# A minibinder against a Micromonas KOW domain-containing protein

An arginine on one of the target's helices stood out in this site, ringed by acidic side chains from the binder. The target was a KOW domain-containing protein from Micromonas, possibly just one domain of it, and the binder was a 67-residue minibinder. All structures and binding changes described here were computed, and none was checked by measurement.

Target sequence: MPPKKRKQDDSDAEATDAKPAPEIDKAQMRRSIAFITQCISRCTQEELDLVLEAVDKRQDRLLLLAANAFKPGDTVTWTDKRGNQERGTVKKVNQKTVAVTNHHAEWTISPVLLKKVERK

Starting binder: SFVEALIEFIDEEFDELEKIVEEKGPEEQEEAFELMRITIIEILSELLKNKGLSPKEVWERFFYYKN

Predicted structure:
């Protein structure tokens, strides 16, 4: 008779450290998005509220991370609601938004809409 | 439950991308930021569509301008 099969505990996973994170698999991510959006189409309104709350937390995290890319004095561009390319200077970096000014006005803009102008 | 499993799946995908931002170099970090942005936009658009919000309302909720 063959010996008993060895079982693994989930608690053993904490021992791994030194390895870098895996690389991005874009094809897998597209499949994950498609699966998520299909699941959403089957949600009740109550379930949609729960999923939205979870995703809002991830959006907040993204905004925090994206805002870190900017500093006061940076030259930035963005596209306004009418499709016009705008240009300005970062006045202040808030936790989740960026205050930008030009000679005529001041805007508070989502950091995911801003691009930094590199000097070349 | 179904919704709990879905939320866990979503959270695991974002946990992996955020780990890349924390541990990888600039090229992989930029790619991870872009994927997080795309994923959030796609998921929020689908969520808000199913709640009956217009594309303008979706834009204004998640892409902010104030003069």
């Amino acid at each position: 008779m063959p010996p008993k099969k060895r079982k693994q505990d989930d608690s053993d996973a904490e021992a791994t450290d030194a390895k870098p994170a895996p690389e991005i698999d874009k094809a897998q991510m597209r499949r994950s998005i498609a699966f998520i959006t299909q699941c959403i189409s089957r949600c009740t309104q109550e379930e949609l509220d729960l999923v939205l709350e979870a995703v809002d937390k991830r959006q907040d995290r993204l905004l925090l991370l994206a805002a870190n890319a900017f500093k006061p004095g940076d030259t930035v561009t963005w596209t306004d609601k009418r499709g016009n390319q705008e240009r300005g200077t970062v006045k202040k970096v808030n936790q989740k938004t960026v205050a930008v000014t030009n000679h005529h006005a001041e805007w508070t803009i989502s950091p995911v809409l801003l691009k930094k102008v590199e000097r070349k | 439950s179904f919704v709990e499993a879905l939320i866990e799946f979503i959270d695991e995908e974002f946990d992996e991308l955020e780990k890349i931002v924390e541990e990888k170099g600039p090229e992989e970090q930029e790619e991870a930021f872009e994927l997080m942005r795309i994923t959030i936009i796609e998921i929020l658009s689908e969520l808000l569509k199913n709640k009956g919000l217009s594309p303008k309302e979706v834009w204004e909720r998640f892409f902010y301008y104030k003069n």

That arginine was the target's Arg58. Two binder helices lay against the target's helices, while the binder's tail ran along a target strand. Each mutant was built on the best design so far, called the template, and replaced it only if predicted to bind better.

## L6M

Binder Leu6, in the first helix, rested against target Ile36 and Cys39. With L6M adopted, the binder was predicted to hold the target more loosely. Methionine kept both partners, but binder Glu13 lost its hydrogen bond to target Ser32. The longer, unbranched side chain may have seated the helix less well.

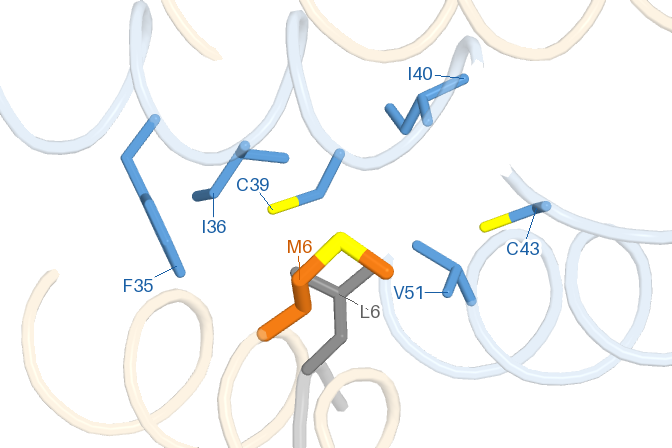
L6M near target Ile36 and Cys39, with the old side chain gray, the new one orange and target residues blue. In every panel, a dashed line is a polar contact in that particular model; the text goes by what most predictions agree on, which may be fewer bonds.

## F14Y, E23S and E31N

In the first helix, binder Phe14 lay against target Arg58, and Glu23 against target Ala21. Binder Glu31, in the second helix, touched target Ile24 and formed a salt bridge with target Lys26. The model indicated severely impaired binding. No reliable bound arrangement emerged, so the contacts could not show which substitution was responsible.

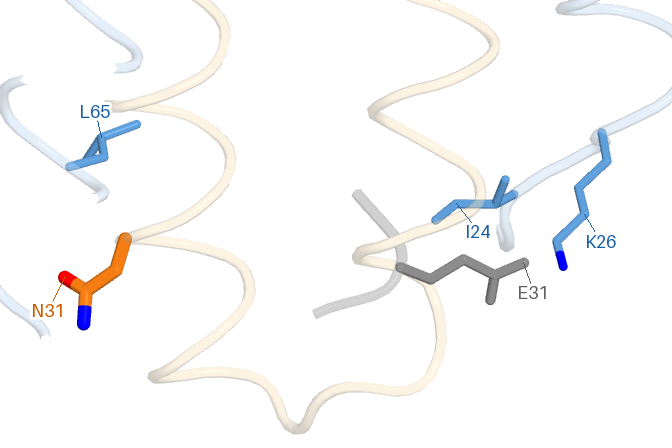
E31N laid onto the template's pose, near target Ile24 and Lys26.

## F14W, K19Y and E28V

Binder Phe14 contacted target Arg58, binder Lys19 had no lasting partner, and binder Glu28 grazed target Ile24. According to the prediction, these substitutions made the binder worse at holding the target. Trp14 reached target Leu62 as well as Arg58, Val28 met target Pro22 and Ile24, and Tyr19 stayed free. The added contacts did not explain the decline.

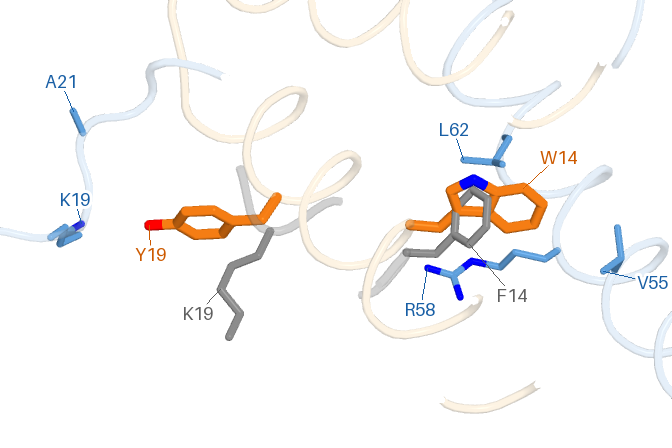
F14W and K19Y, with target Ala21, Val55, Arg58 and Leu62.

## I10L, I43E and F62L

Binder Ile10 and Ile43, one from each helix, both touched target Ile36 and Val55. Binder Phe62, in the loop before the tail strand, lay against target Gln59. This mutant was expected to bind far more loosely, and it could not be placed on the target with confidence. Burying glutamate among hydrophobic side chains was a plausible cause, although I43E was not tested alone.

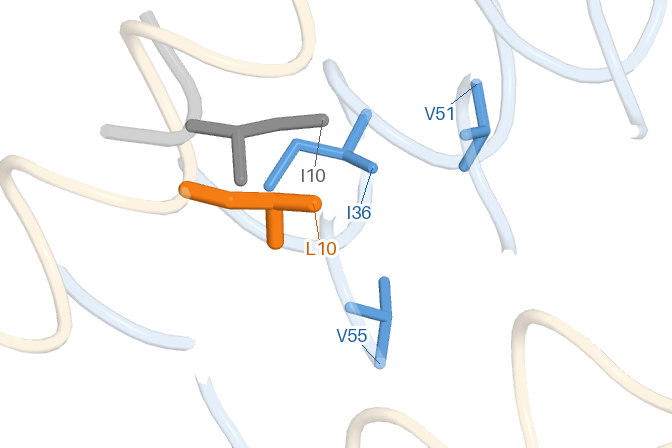
I10L beside target Ile36, Val51 and Val55.

## Y64G

Binder Tyr64, in the tail strand, touched target Thr108 and paired through its backbone with target Ser110. Modelled binding was essentially unaltered by Y64G. Glycine kept no steady contact, suggesting that this part of the tail contributed little in that arrangement.

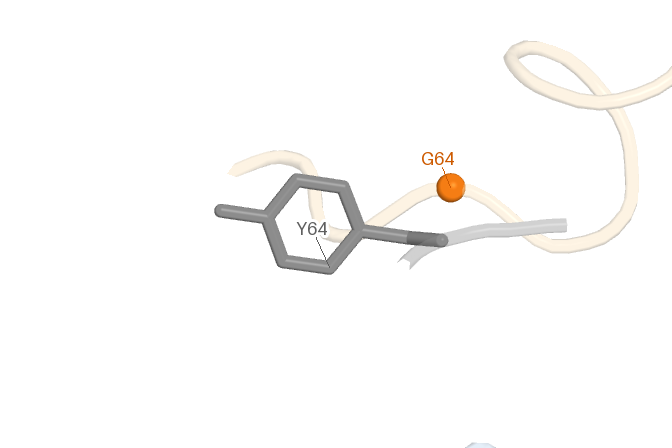
Y64G with the template laid onto the new pose, and no target residue close enough to be drawn.

## N67M

The binder's last residue, Asn67, brushed target Ala105, Glu106 and Trp107. The prediction left the N67M mutant no better or worse at holding the target. Methionine found no stable partner, as might be expected at a mobile chain end.

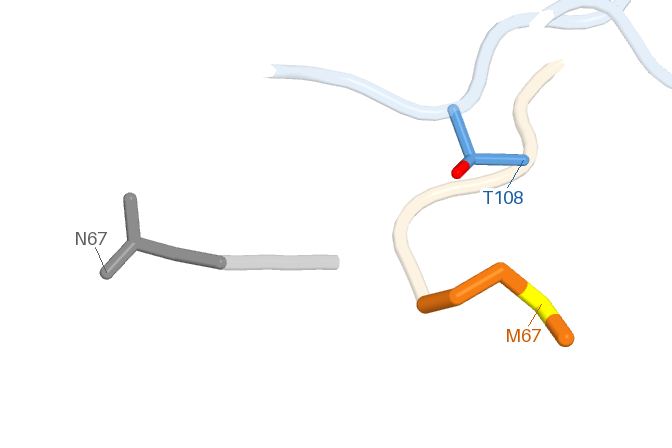
N67M near target Thr108, with the template laid onto the new pose.

## K24R

Binder Lys24, in the loop between the helices, made glancing contact with target Ala21 and Pro22. With K24R, the binder was predicted to bind as before. Arginine only skimmed target Pro22, and exchanging positive side chains at this edge probably changed little.

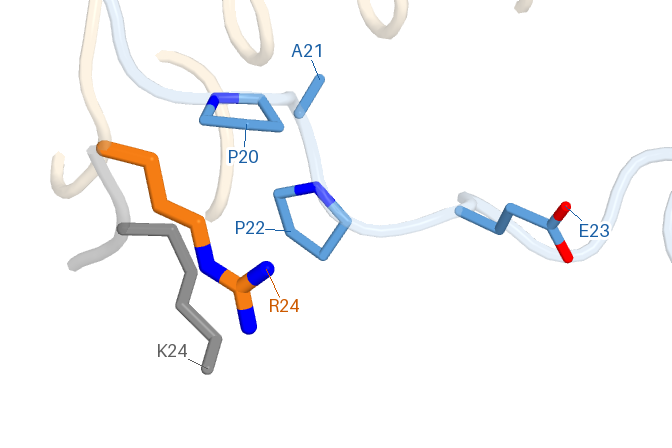
K24R beside target Pro20, Ala21, Pro22 and Glu23.

## Y65S

Binder Tyr65, in the tail strand, lay against target Trp78, Asp80 and Lys81. The model gave about the same binding for Y65S. Serine merely grazed target Thr108 and Ile109, but binder Tyr64 picked up target Lys81, perhaps offsetting the missing ring.

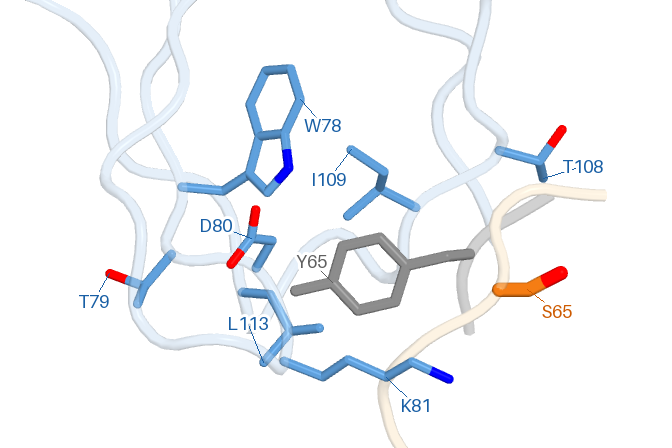
Y65S among target Trp78, Asp80, Lys81, Thr108 and Ile109.

## F2H

Binder Phe2, at the start of the first helix, touched target Cys39 and Cys43. By the prediction, F2H neither helped nor hurt the binder's hold. The more polar histidine lay against target Glu47 instead, so the cysteine contacts appeared dispensable.

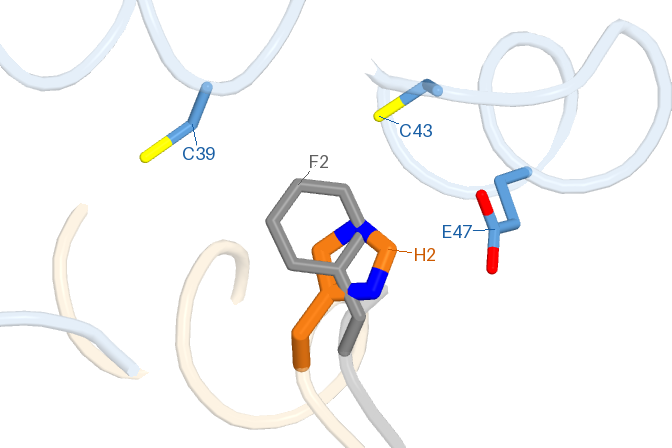
F2H with target Cys39, Cys43 and Glu47.

## E60A

Binder Glu60, in the loop before the tail strand, formed a salt bridge with target Lys81. Once it became alanine, the binder was expected to bind much as before. The bridge disappeared with nothing in its place. Exposed charge pairs often add little because water competes for both partners, which may have applied here.

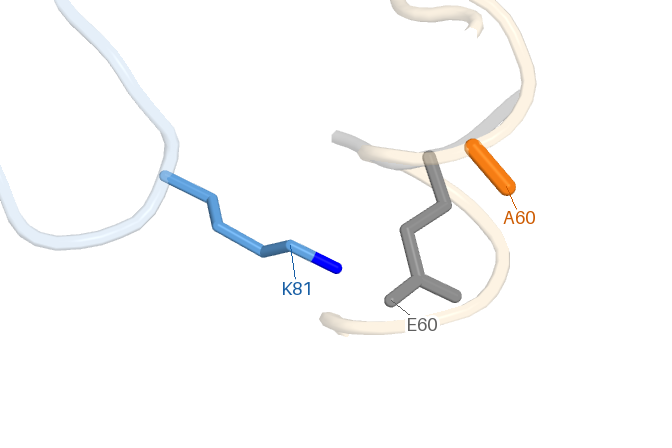
E60A near target Lys81.

## R37S

Binder Arg37, in the second helix, lightly touched target Leu62 and Val112. The model indicated improved binding for R37S, and this mutant became the template. Serine touched the same residues just as lightly, while binder Glu30 gained a salt bridge to target Lys115 and binder Glu18 reached target Leu65. A few contacts elsewhere were lost. Removing a bulky, charged side chain from beside hydrophobic residues may have let the surfaces settle together.

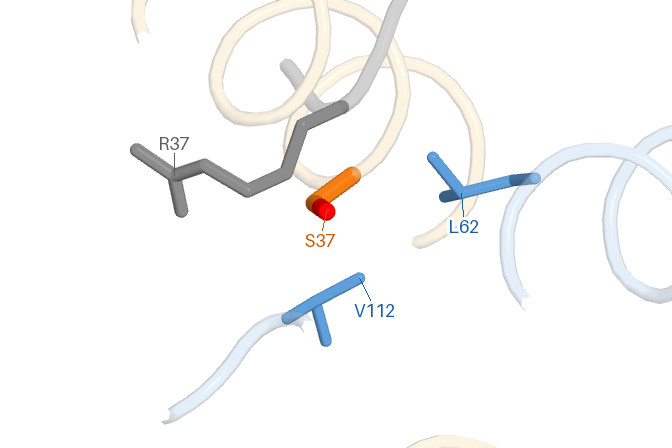
R37S beside target Leu62 and Val112.

## I7V

Binder Ile7, in the first helix, sat against target Leu50, Val51 and Ala54. According to the prediction, I7V left the binder's hold about the same. Valine lost target Leu50 but kept the other two, apparently enough for this hydrophobic patch.

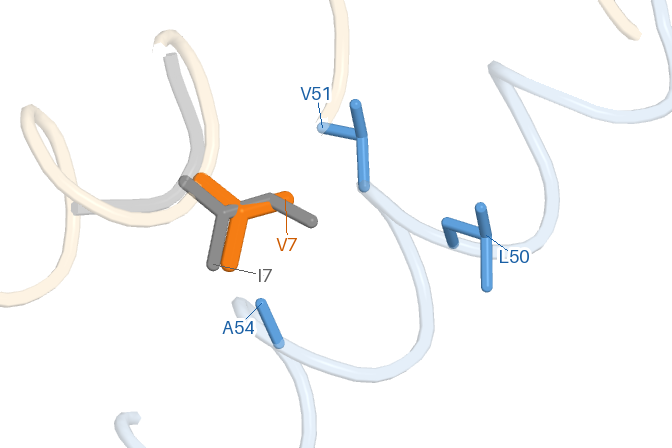
I7V with target Leu50, Val51 and Ala54.

## R61E

Binder Arg61 had formed a salt bridge with target Asp56 in the starting design, but this loop residue had no steady partner in the template. With R61E, the binder was predicted to bind as before. Glutamate was also unengaged, which probably explained why reversing the charge mattered so little.

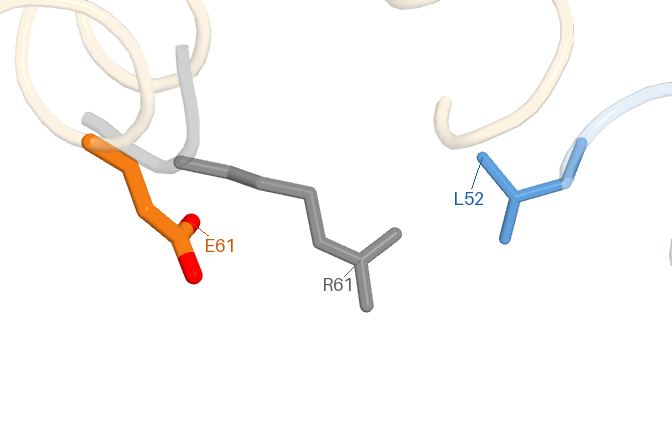
R61E near target Leu52.

## F2M, F9M and F14M

Along the first helix, binder Phe2 touched target Cys39 and Cys43, binder Phe9 touched target Ser32, Phe35 and Ile36, and binder Phe14 touched target Arg58. Computed binding was about unchanged. Met2 only brushed target Cys43 and Glu47, Met9 kept target Phe35 and Ile36, and Met14 stayed on target Arg58. Flexible hydrophobic side chains seemed able to stand in for these rings.

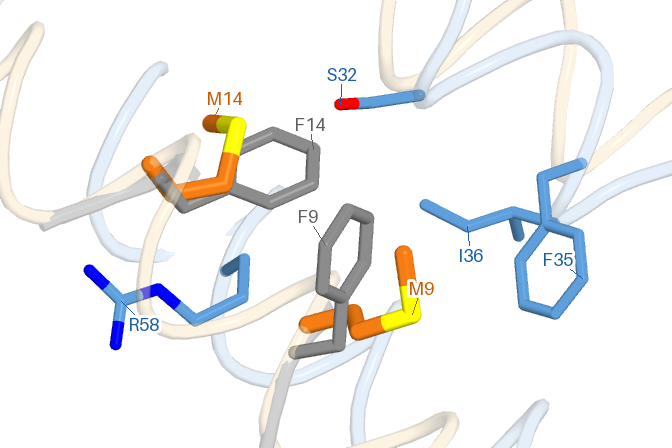
F9M and F14M, with target Ser32, Phe35, Ile36 and Arg58.

## F63M

Binder Phe63, just before the tail strand, rested on target Val112 and Leu113. The prediction made F63M no better or worse at holding the target. Methionine kept only a faint contact with target Leu113, suggesting that the ring's packing there was not essential.

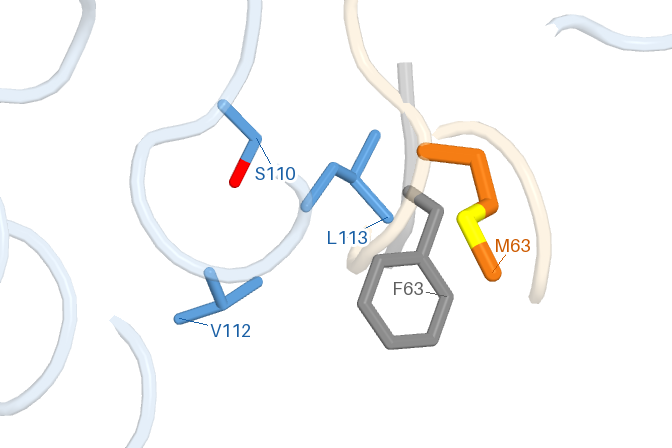
F63M near target Ser110, Val112 and Leu113.

## E18D, K51R and K66E

Binder Glu18, in the first helix, formed salt bridges with target Arg58 and Arg61 and touched target Leu65. Binder Lys51 had no steady partner, and binder Lys66 skimmed target Trp107 and Thr108. With all three substitutions, the binder was expected to bind as before. Asp18 kept both bridges, Arg51 stayed free, and Glu66 paired with the backbone of target Thr108. Retaining the negative charge at position 18 probably mattered more than its reach.

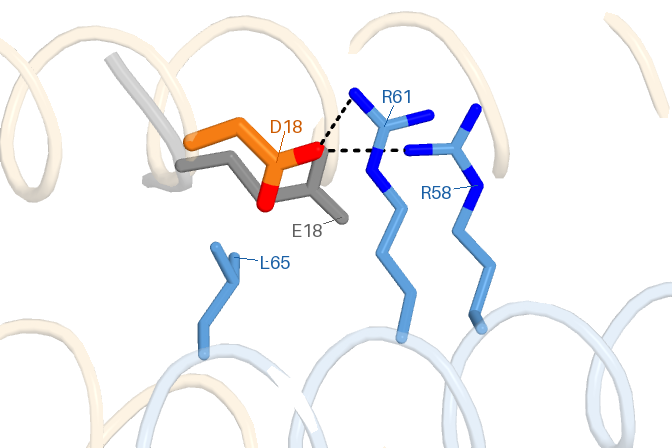
E18D with target Arg58, Arg61 and Leu65.

## E16W, F33Q and I43K

Binder Glu16, in the first helix, grazed target Pro22. In the second helix, binder Phe33 lay against target Leu62, Leu65 and Ala66, and binder Ile43 against target Ile36 and Val55. The model indicated greatly impaired binding and gave no trustworthy complex. F33Q and I43K both put polar groups against hydrophobic surfaces, a likely cost. This was another collapse involving a charge at position 43, though again alongside other substitutions.

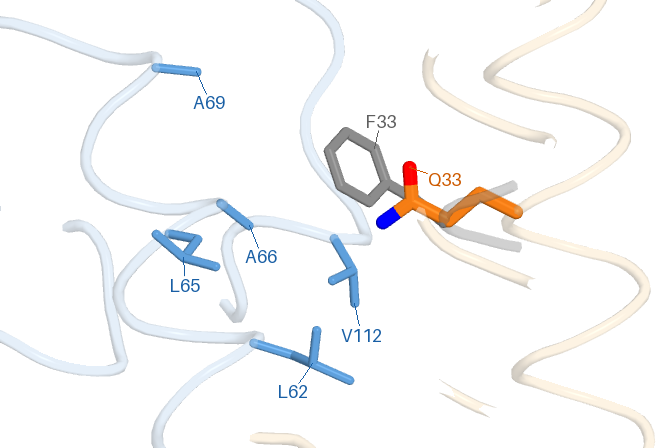
F33Q among target Leu62, Leu65, Ala66, Ala69 and Val112.

## E13D, E31V and K66R

Binder Glu13 touched target Met29 and hydrogen-bonded to target Ser32. Binder Glu31 contacted target Ile24 and formed a salt bridge with target Lys26, while binder Lys66 brushed target Trp107 and Thr108. According to the prediction, the mutant held the target about as well as the template did. Asp13 kept the hydrogen bond, Val31 retained only target Ile24, and Arg66 paired with the backbone of target Thr108. The bridge to target Lys26 thus seemed expendable, and the backbone pairing at position 66 formed with either charge.

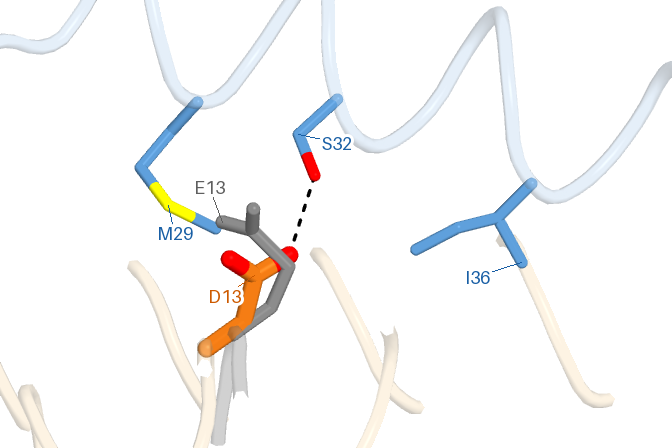
E13D beside target Met29, Ser32 and Ile36.

## L44R, R61Y and F63Y

Binder Leu44, in the second helix, touched target Val55. Binder Arg61 had no steady partner, and binder Phe63 lay on target Val112 and Leu113. With these substitutions adopted, the binder was predicted to bind more tightly, and the mutant became the template.

Arg44 kept target Val55 while adding a salt bridge to target Asp56 and a hydrogen bond to target Gln59. Its long hydrocarbon stem and charged tip plausibly suited this border between hydrophobic and polar surface. Tyr61 made a backbone-mediated hydrogen bond with target Gln59. Tyr63 touched target Thr97 and Thr108 and paired with the backbone of target Ser110, as binder Tyr64 had at the start, indicating that the tail had slid by one residue. No substitution could be credited individually.

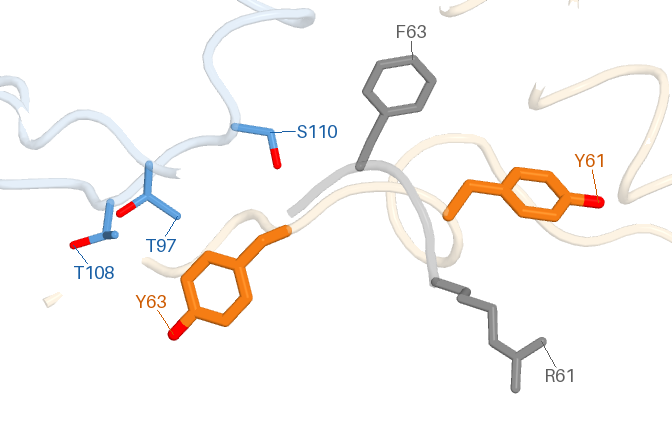
F63Y and R61Y near target Thr97, Thr108 and Ser110, with the previous template laid onto the new pose.

## The resulting design

The best design carried R37S, L44R, R61Y and F63Y. It was predicted to bind far better than the starting binder, with a confidently modelled interface.

Final binder: SFVEALIEFIDEEFDELEKIVEEKGPEEQEEAFELMSITIIEIRSELLKNKGLSPKEVWEYFYYYKN

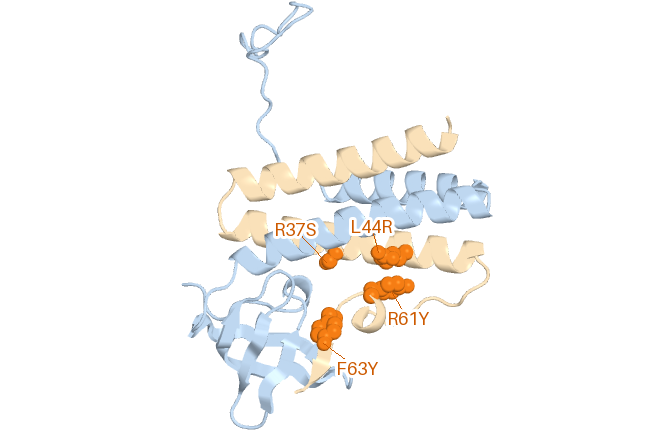
The final complex, with the target pale blue, the binder pale orange and side chains that differ from the start as orange spheres.

## What the target wanted from a binder

The predictions favored a hydrophobic core, with binder Leu6, Ile10 and Ile43 around target Ile36, binder Ile7 and Leu47 on target Val51, and binder Phe33 and Ile40 on target Leu62. Leucine did better than methionine at position 6, while valine sufficed at 7. The mutants with a charge at 43, one of which also had glutamine at 33, were predicted to bind far worse, so both positions looked best kept hydrophobic.

Around that core, the models retained acidic binder residues at 11, 15 and 18 facing target Arg58, and an acid at 13 bonded to target Ser32. At binder position 14, phenylalanine or methionine was tolerated, whereas tyrosine and tryptophan appeared only in poorer combinations.

The predicted gains came from serine in place of arginine at binder position 37, and from arginine at 44, facing target Asp56, together with tyrosines at 61 and 63. In the final model, the binder's tail paired through its backbone with target Glu106, Thr108 and Ser110. Substitutions confined to the tail or to peripheral charges had changed little, and extra contacts alone did not guarantee better predicted binding.